Tuning a minibinder against flavin reductase

The target is flavin reductase: MVTVLDDIRTVTGHIGSHPTWNCEACGEPWPCPVFQAIPAHQLTTSTLIPAMSFLLSRAIKDLRGRPEGPEPPQIVKRFVWFLPLSDDEARAIALRLR

The starting minibinder is: QSLEEYFEEDPEIKLEALNIDQLVDLLKLIKKAVKKGSKKLKKKLKKVEKAIKKAKKNPKKIDEAKKAILEFFFQ

Backbone model:
């Protein structure tokens, strides 16, 4: 059973931050699946694009070049999950932000 | 407008261009994401929330709200 009074071991929220960008709650790369599900019907792209592009530009610099880290185009797709980017578009953005 | 063009500018300039309504929308997203967060995360969220509330009353305070958002993600 999981409640709002969840087990004290799960009190961390679904947020990632510099420098690892790993979700504090589930440990997945952030934005994690739970975070990506939250704004599906409640946010405008006019807010999400500038906010998430800023965070993406910092995340690419933090995460690029790690031996087992994600490839830059995959970081792009994760941070702007709300846009249906092609592989070519994600690669172009990743190159611009490298 | 193409998403690629959006990434040509300095990222801090993009954050500085956000208006108060966009900051309120961002706060709603962050609040949902941290609903069951740690005390530290909730304290950082309260700082962001207070700063945005002040900026709604006084638009000259918008830079303080943007600074609080930066601290939320980079502290």
């Amino acid at each position: 059973m999981v409640t709002v009074l969840d087990d004290i071991r799960t009190v961390t929220g679904h947020i990632g931050s510099h420098p690892t960008w790993n979700c504090e709650a589930c440990g997945e790369p952030w934005p994690c699946p739970v975070f990506q599900a939250i704004p599906a019907h409640q946010l405008t792209t006019s807010t999400l694009i500038p906010a998430m592009s800023f965070l993406l530009s910092r995340a690419i610099k933090d995460l690029r070049g790690r031996p087992e880290g994600p490839e830059p185009p995959q970081i792009v797709k994760r941070f702007v999950w709300f846009l249906p980017l092609s592989d070519d578009e994600a690669r172009a953005i990743a190159l611009r932000l490298r | 407008q193409s998403l690629e063009e959006y990434f040509e500018e300095d990222p801090e300039i993009k954050l500085e261009a956000l208006n108060i309504d966009q900051l309120v929308d961002l706060l709603k997203l962050i609040k949902k994401a941290v609903k069951k967060g740690s005390k530290k995360l909730k304290k950082k969220l309260k700082k962001v929330e207070k700063a945005i509330k002040k900026a709604k009353k006084n638009p000259k305070k918008i830079d303080e709200a943007k600074k609080a958002i930066l601290e939320f993600f980079f502290q």

All structures and binding effects here are computed rather than measured, so experiments could tell a different story.

Round 1 makes the binder swaps L3E and E8D, and predicted binding deteriorates versus the starting design, our baseline. Binder L3 in helix 1 rests against target L83, L85 and I93, while loop residue E8 lies against target R96. The variant cannot be placed reliably on the target. A charge facing that greasy patch is a plausible cause, but the two swaps are not separated. Both are dropped.

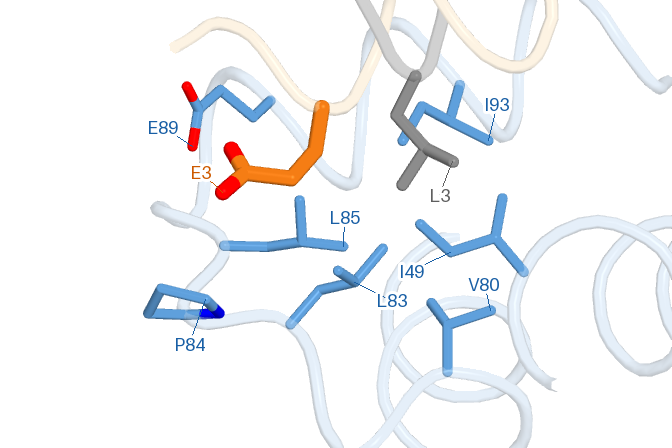
L3E near target L83, L85 and I93, with the old side chain gray, the new one orange and target residues blue. In every panel, a dashed line is a polar contact in that particular model; the description keeps to bonds found in a majority of the models.

In round 2, K36G is predicted to enhance affinity. This binder loop lysine only grazes target T10, V11 and T12, and glycine still grazes the latter two. Elsewhere, binder K14 picks up target P50, and binder F73 picks up target W21. Perhaps a more flexible loop lets the helices settle better. G36 joins the baseline.

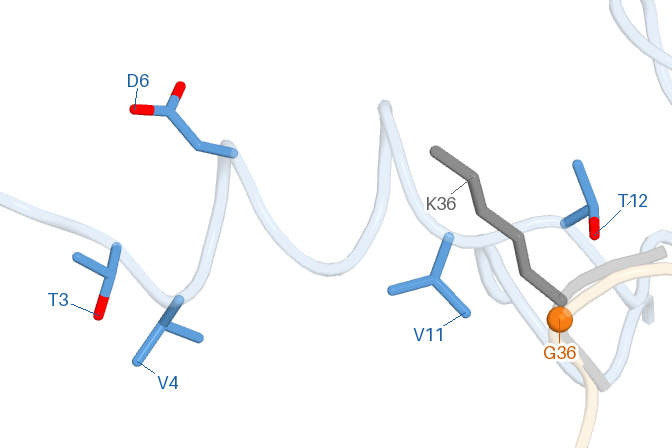
K36G beside target V11 and T12.

Round 3, D25I with K35T, is a large predicted setback. Binder D25 in helix 3 sits against target L43 and T47, while loop residue K35 just skims target T12 and G13. No dependable bound structure emerges, so the contacts cannot say which swap is responsible. The baseline stays.

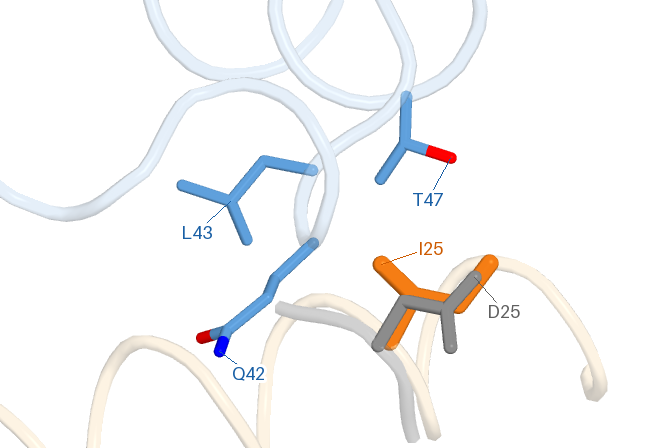
D25I with target Q42, L43 and T47.

In round 4, F72S greatly weakens modelled binding and is discarded. Binder F72 in helix 5 leans on target I15, and the serine variant finds no convincing placement. A small polar side chain probably cannot replace the ring's hydrophobic packing, whether against the target or within the binder.

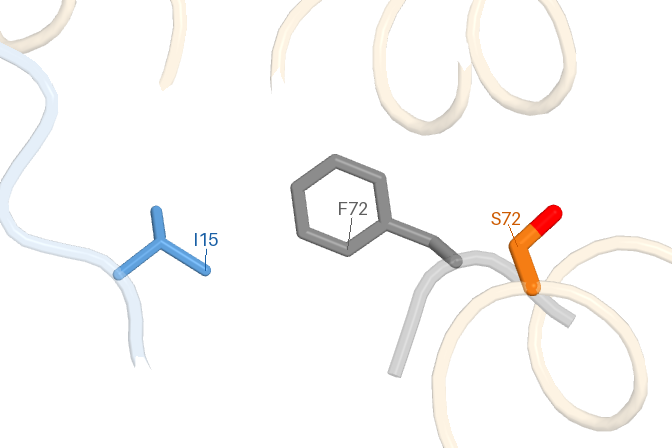
F72S laid onto the baseline pose, next to target I15.

Round 5 tries P11L with K14Y, and predicted binding falls far below the baseline. In binder helix 2, P11 nestles among target S53, F54, S57 and L97, and K14 meets target P50. The variant binds in a different arrangement, with the leucine on target P50 and the tyrosine on P50 and F54. Losing the compact proline's fit may be the cost, though either swap could contribute. Neither is kept.

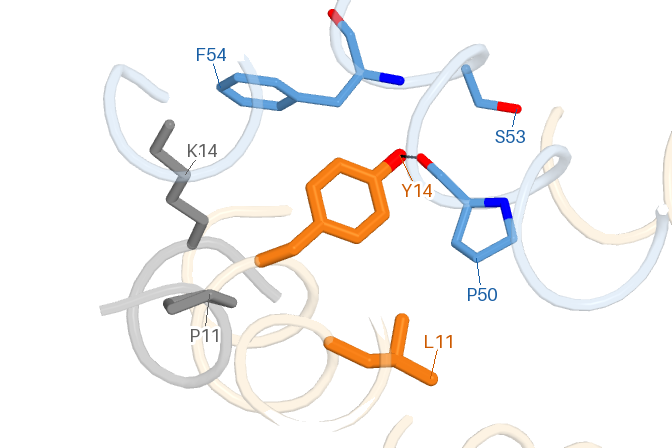
P11L and K14Y near target P50, S53 and F54, with the old binder laid onto the new pose.

The round 6 variant, K35H with G37S, is predicted to lower affinity and is set aside. Both binder loop positions start out just brushing target T12 and G13. Histidine adds a backbone hydrogen bond to target T12, serine remains peripheral, and binder L41 loses target G13. An extra hydrogen bond does not guarantee a better design.

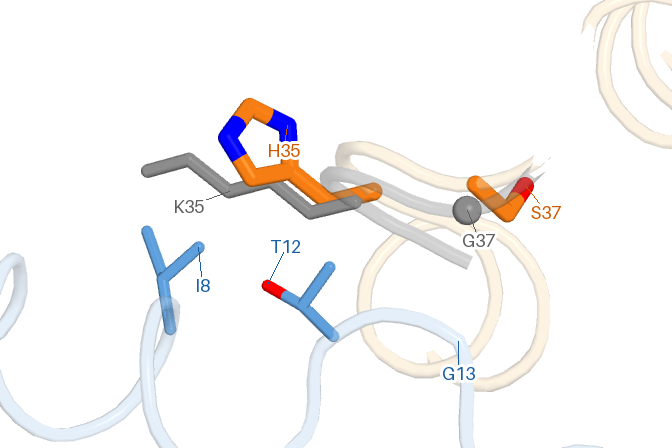
K35H and G37S beside target T12 and G13.

Round 7, E4L with F73L, comes out as a computed setback. In helix 1, binder L4 extends the glutamate's contact with target A92 to E89 and I93. In helix 5, binder L73 retains target L55 and a backbone hydrogen bond to H18, but gives up target W21 and W30. Binder A33 and L41 also let go of target I15. The lost aromatic packing may outweigh the gains, although neither swap is tested alone. Both are dropped.

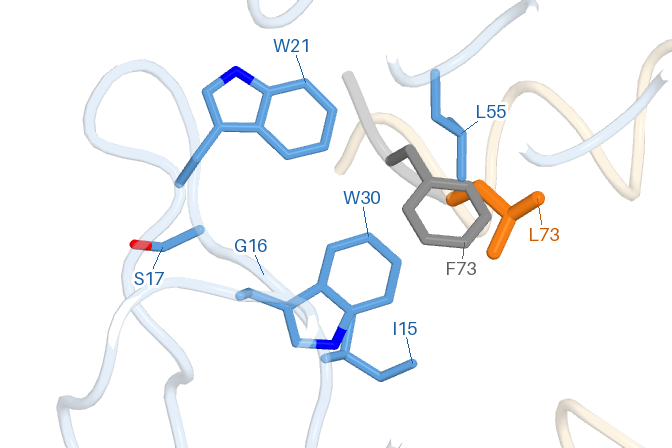
F73L among target W21, W30 and L55.

In round 8, L18V with F73Y sharply weakens predicted binding, so the baseline stands. Binder loop residue L18 touches target P50, and binder F73 sits among target W21, W30 and L55. The variant has no trustworthy bound structure. Valine may be too short, or tyrosine's hydroxyl may suit that hydrophobic pocket poorly.

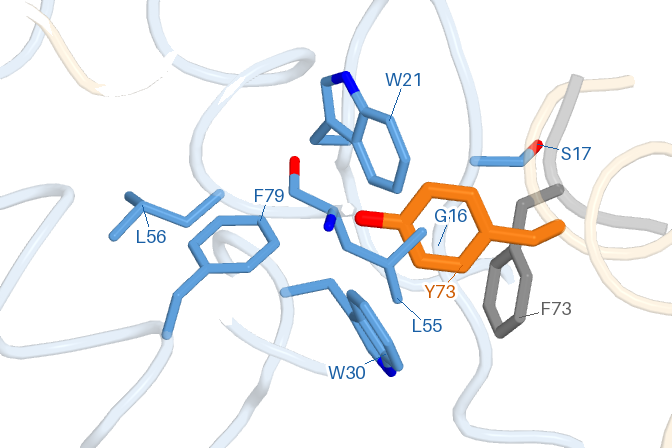
F73Y laid onto the baseline pose, among target W21, W30 and L55.

Round 9 pairs E8D with Q22N, and predicted binding improves over the baseline. Binder E8 hardly reaches target R96 by now, whereas D8 makes a backbone hydrogen bond to it. In helix 3, binder Q22 hydrogen-bonds to the target S46 backbone, while N22 bonds to target T47 and still rests against it. Shorter polar side chains may fit these spots better. Both swaps are carried forward, and E8D's presence here points suspicion at L3E in round 1.

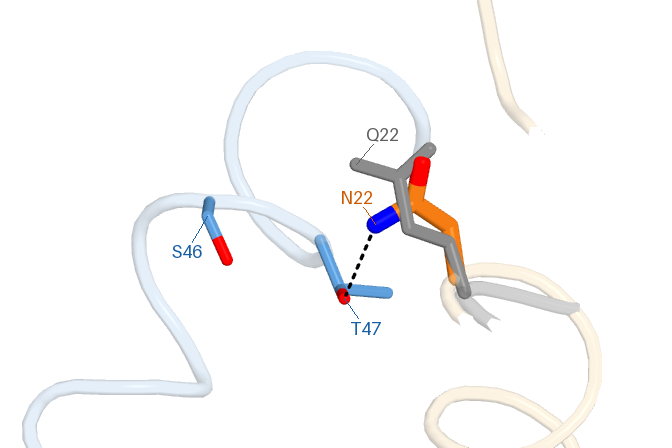
Q22N next to target S46 and T47.

In round 10, L18M with N22S is modelled as affinity-enhancing, and both enter the baseline. Binder M18 spans target T47 and P50, where leucine reaches only P50. Binder S22 trades asparagine's contacts for a hydrogen bond to the target S46 backbone and a backbone hydrogen bond to T47. Binder K14 also gains target I49. Methionine's long, flexible chain seems well suited to this surface.

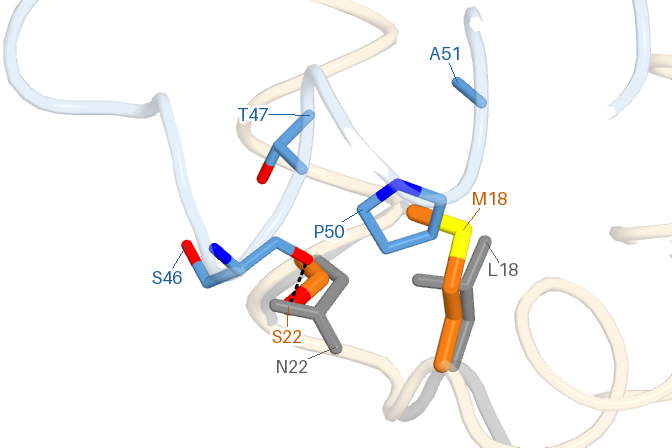
L18M and N22S with target S46, T47, P50 and A51.

Round 11, the reversal M18L, is a predicted setback. Leucine keeps target P50 but loses T47, binder K14 loses target I49, and binder S22 exchanges its bond to target S46 for one to T47. This isolates position 18: with serine at 22, methionine earns its place and stays.

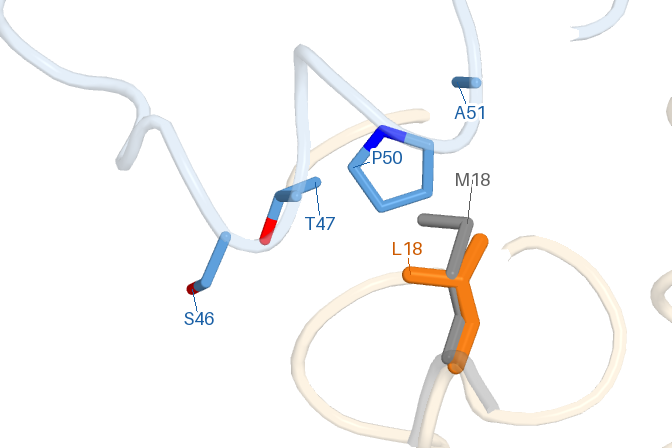
M18L beside target T47 and P50.

In round 12, F7Q weakens computed binding and is rejected. Binder F7 in helix 1 contacts target S53, V80, L83 and I93, with a backbone hydrogen bond to R96. Glutamine merely grazes target R96, the binder shifts, and its L3 leaves target P84 and L85. The ring likely anchors this helix on the hydrophobic patch.

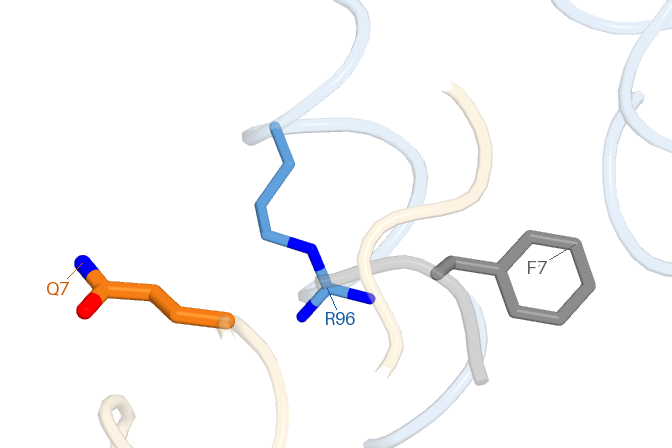
F7Q near target R96, with the old binder laid onto the new pose.

Round 13 restores lysine with G36K, and predicted binding deteriorates versus the baseline. Either residue only skims the target loop around T10 and T12, so local contacts explain little. Farther off, binder L3 and S22 lose backbone hydrogen bonds to target E89 and T47, respectively. As in round 2, the effect looks indirect. Glycine stays.

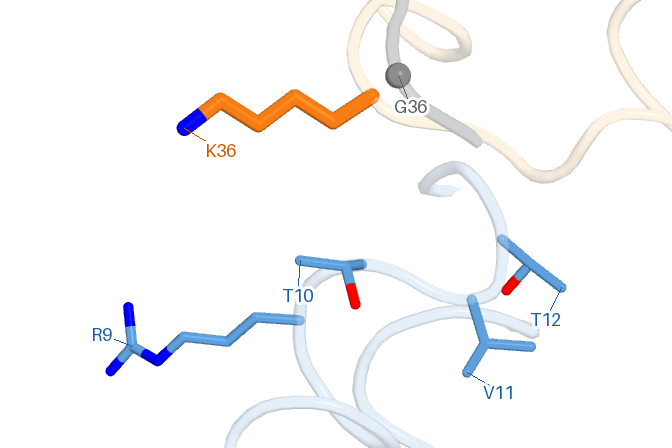
G36K alongside target T10, V11 and T12.

The round 14 variant, L3P with M18E, is expected to lower affinity severely. In the baseline, binder L3 lies against target P84, L85 and E89, and binder M18 covers target T47 and P50. The variant yields no reliable complex. Proline could disturb the local backbone, and glutamate puts charge where a nonpolar chain sits, but the blame cannot be divided. Neither is kept.

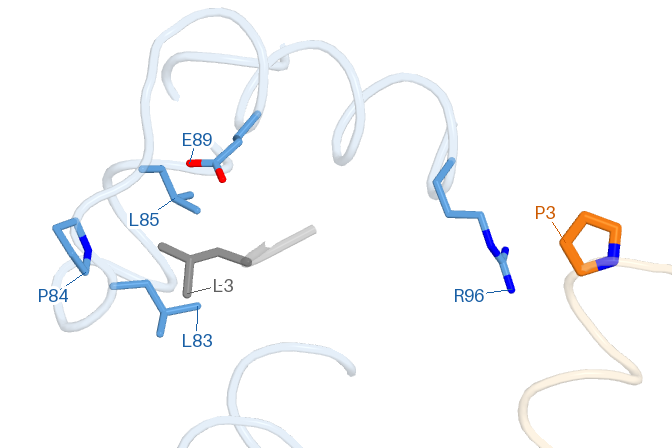
L3P laid onto the baseline pose, near target P84, L85 and E89.

Round 15, P11L alone, is a large modelled setback. Of the proline's target partners, S53, F54, S57 and L97, leucine keeps only F54, and binder E12 loses its contact with that ring. So this swap does harm without K14Y, probably because the site favors a small, rigid residue. Proline stays.

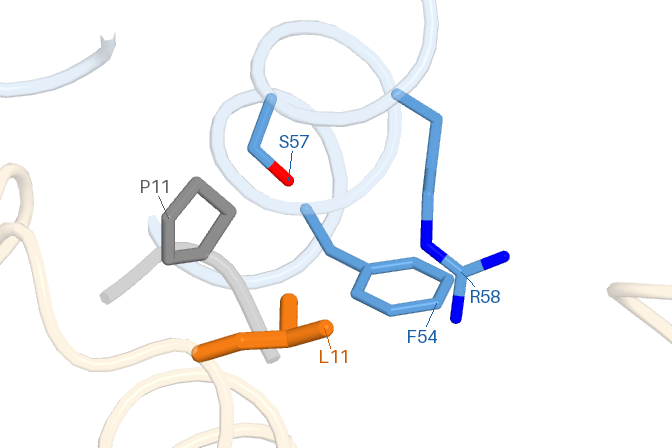
P11L near target F54, S57 and R58, with the old binder laid onto the new pose.

In round 16, L3F with L26S strongly weakens predicted binding, and both are dropped. Binder L3 fits beside target P84 and L85, while binder L26 in helix 3 covers target T47 and A51. No credible bound arrangement is found for the variant. Phenylalanine may be too bulky, or serine may leave a gap in the packing.

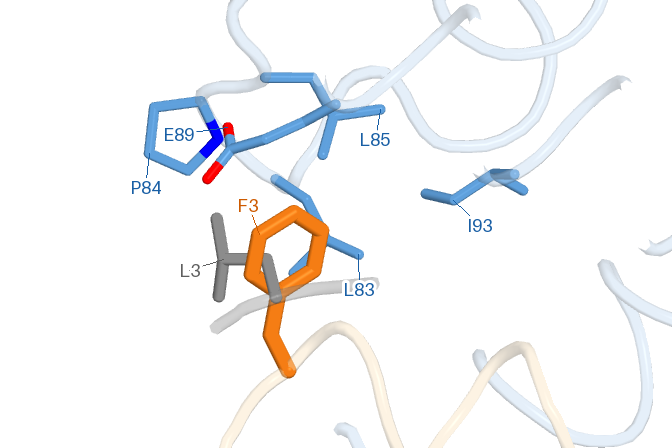
L3F among target L83, P84, L85, E89 and I93.

The best design overall comes from round 10 and carries E8D, L18M, Q22S and K36G. It is predicted to bind far better than the start, with a confidently modelled interface.

Its sequence is: QSLEEYFDEDPEIKLEAMNIDSLVDLLKLIKKAVKGGSKKLKKKLKKVEKAIKKAKKNPKKIDEAKKAILEFFFQ

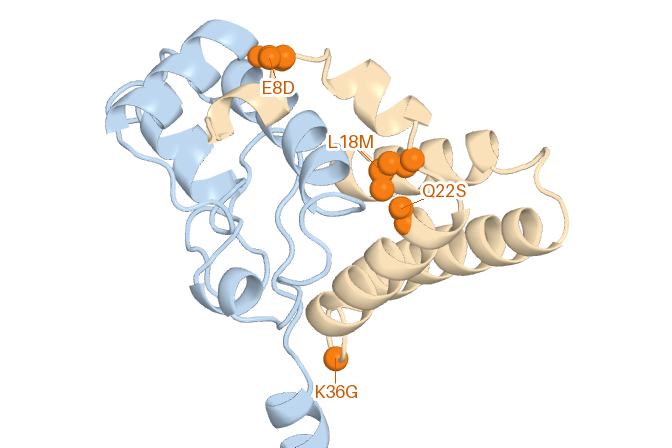
The final complex, with the target pale blue, the binder pale orange and side chains that differ from the start as orange spheres.

For this target, the predictions favor a broad hydrophobic interface refined at its edges. Single swaps support phenylalanine at binder 7 against target V80, L83 and I93, proline at 11 by target F54 and S57, methionine at 18 across target T47 and P50, phenylalanine at 72 on target I15, and glycine at loop position 36.

Paired swaps suggest, less firmly, keeping binder L3, L26 and F73, the last against target W21 and W30, along with short polar residues at 8 and 22. Binder F74 on target F54 and L55, and the salt bridge from binder E12 to target R58, belong to the modelled interface but are untested. The predictions disfavor making the hydrophobic anchors polar or charged and putting leucine in the proline's place, and added contacts do not reliably make up for disturbing those anchors.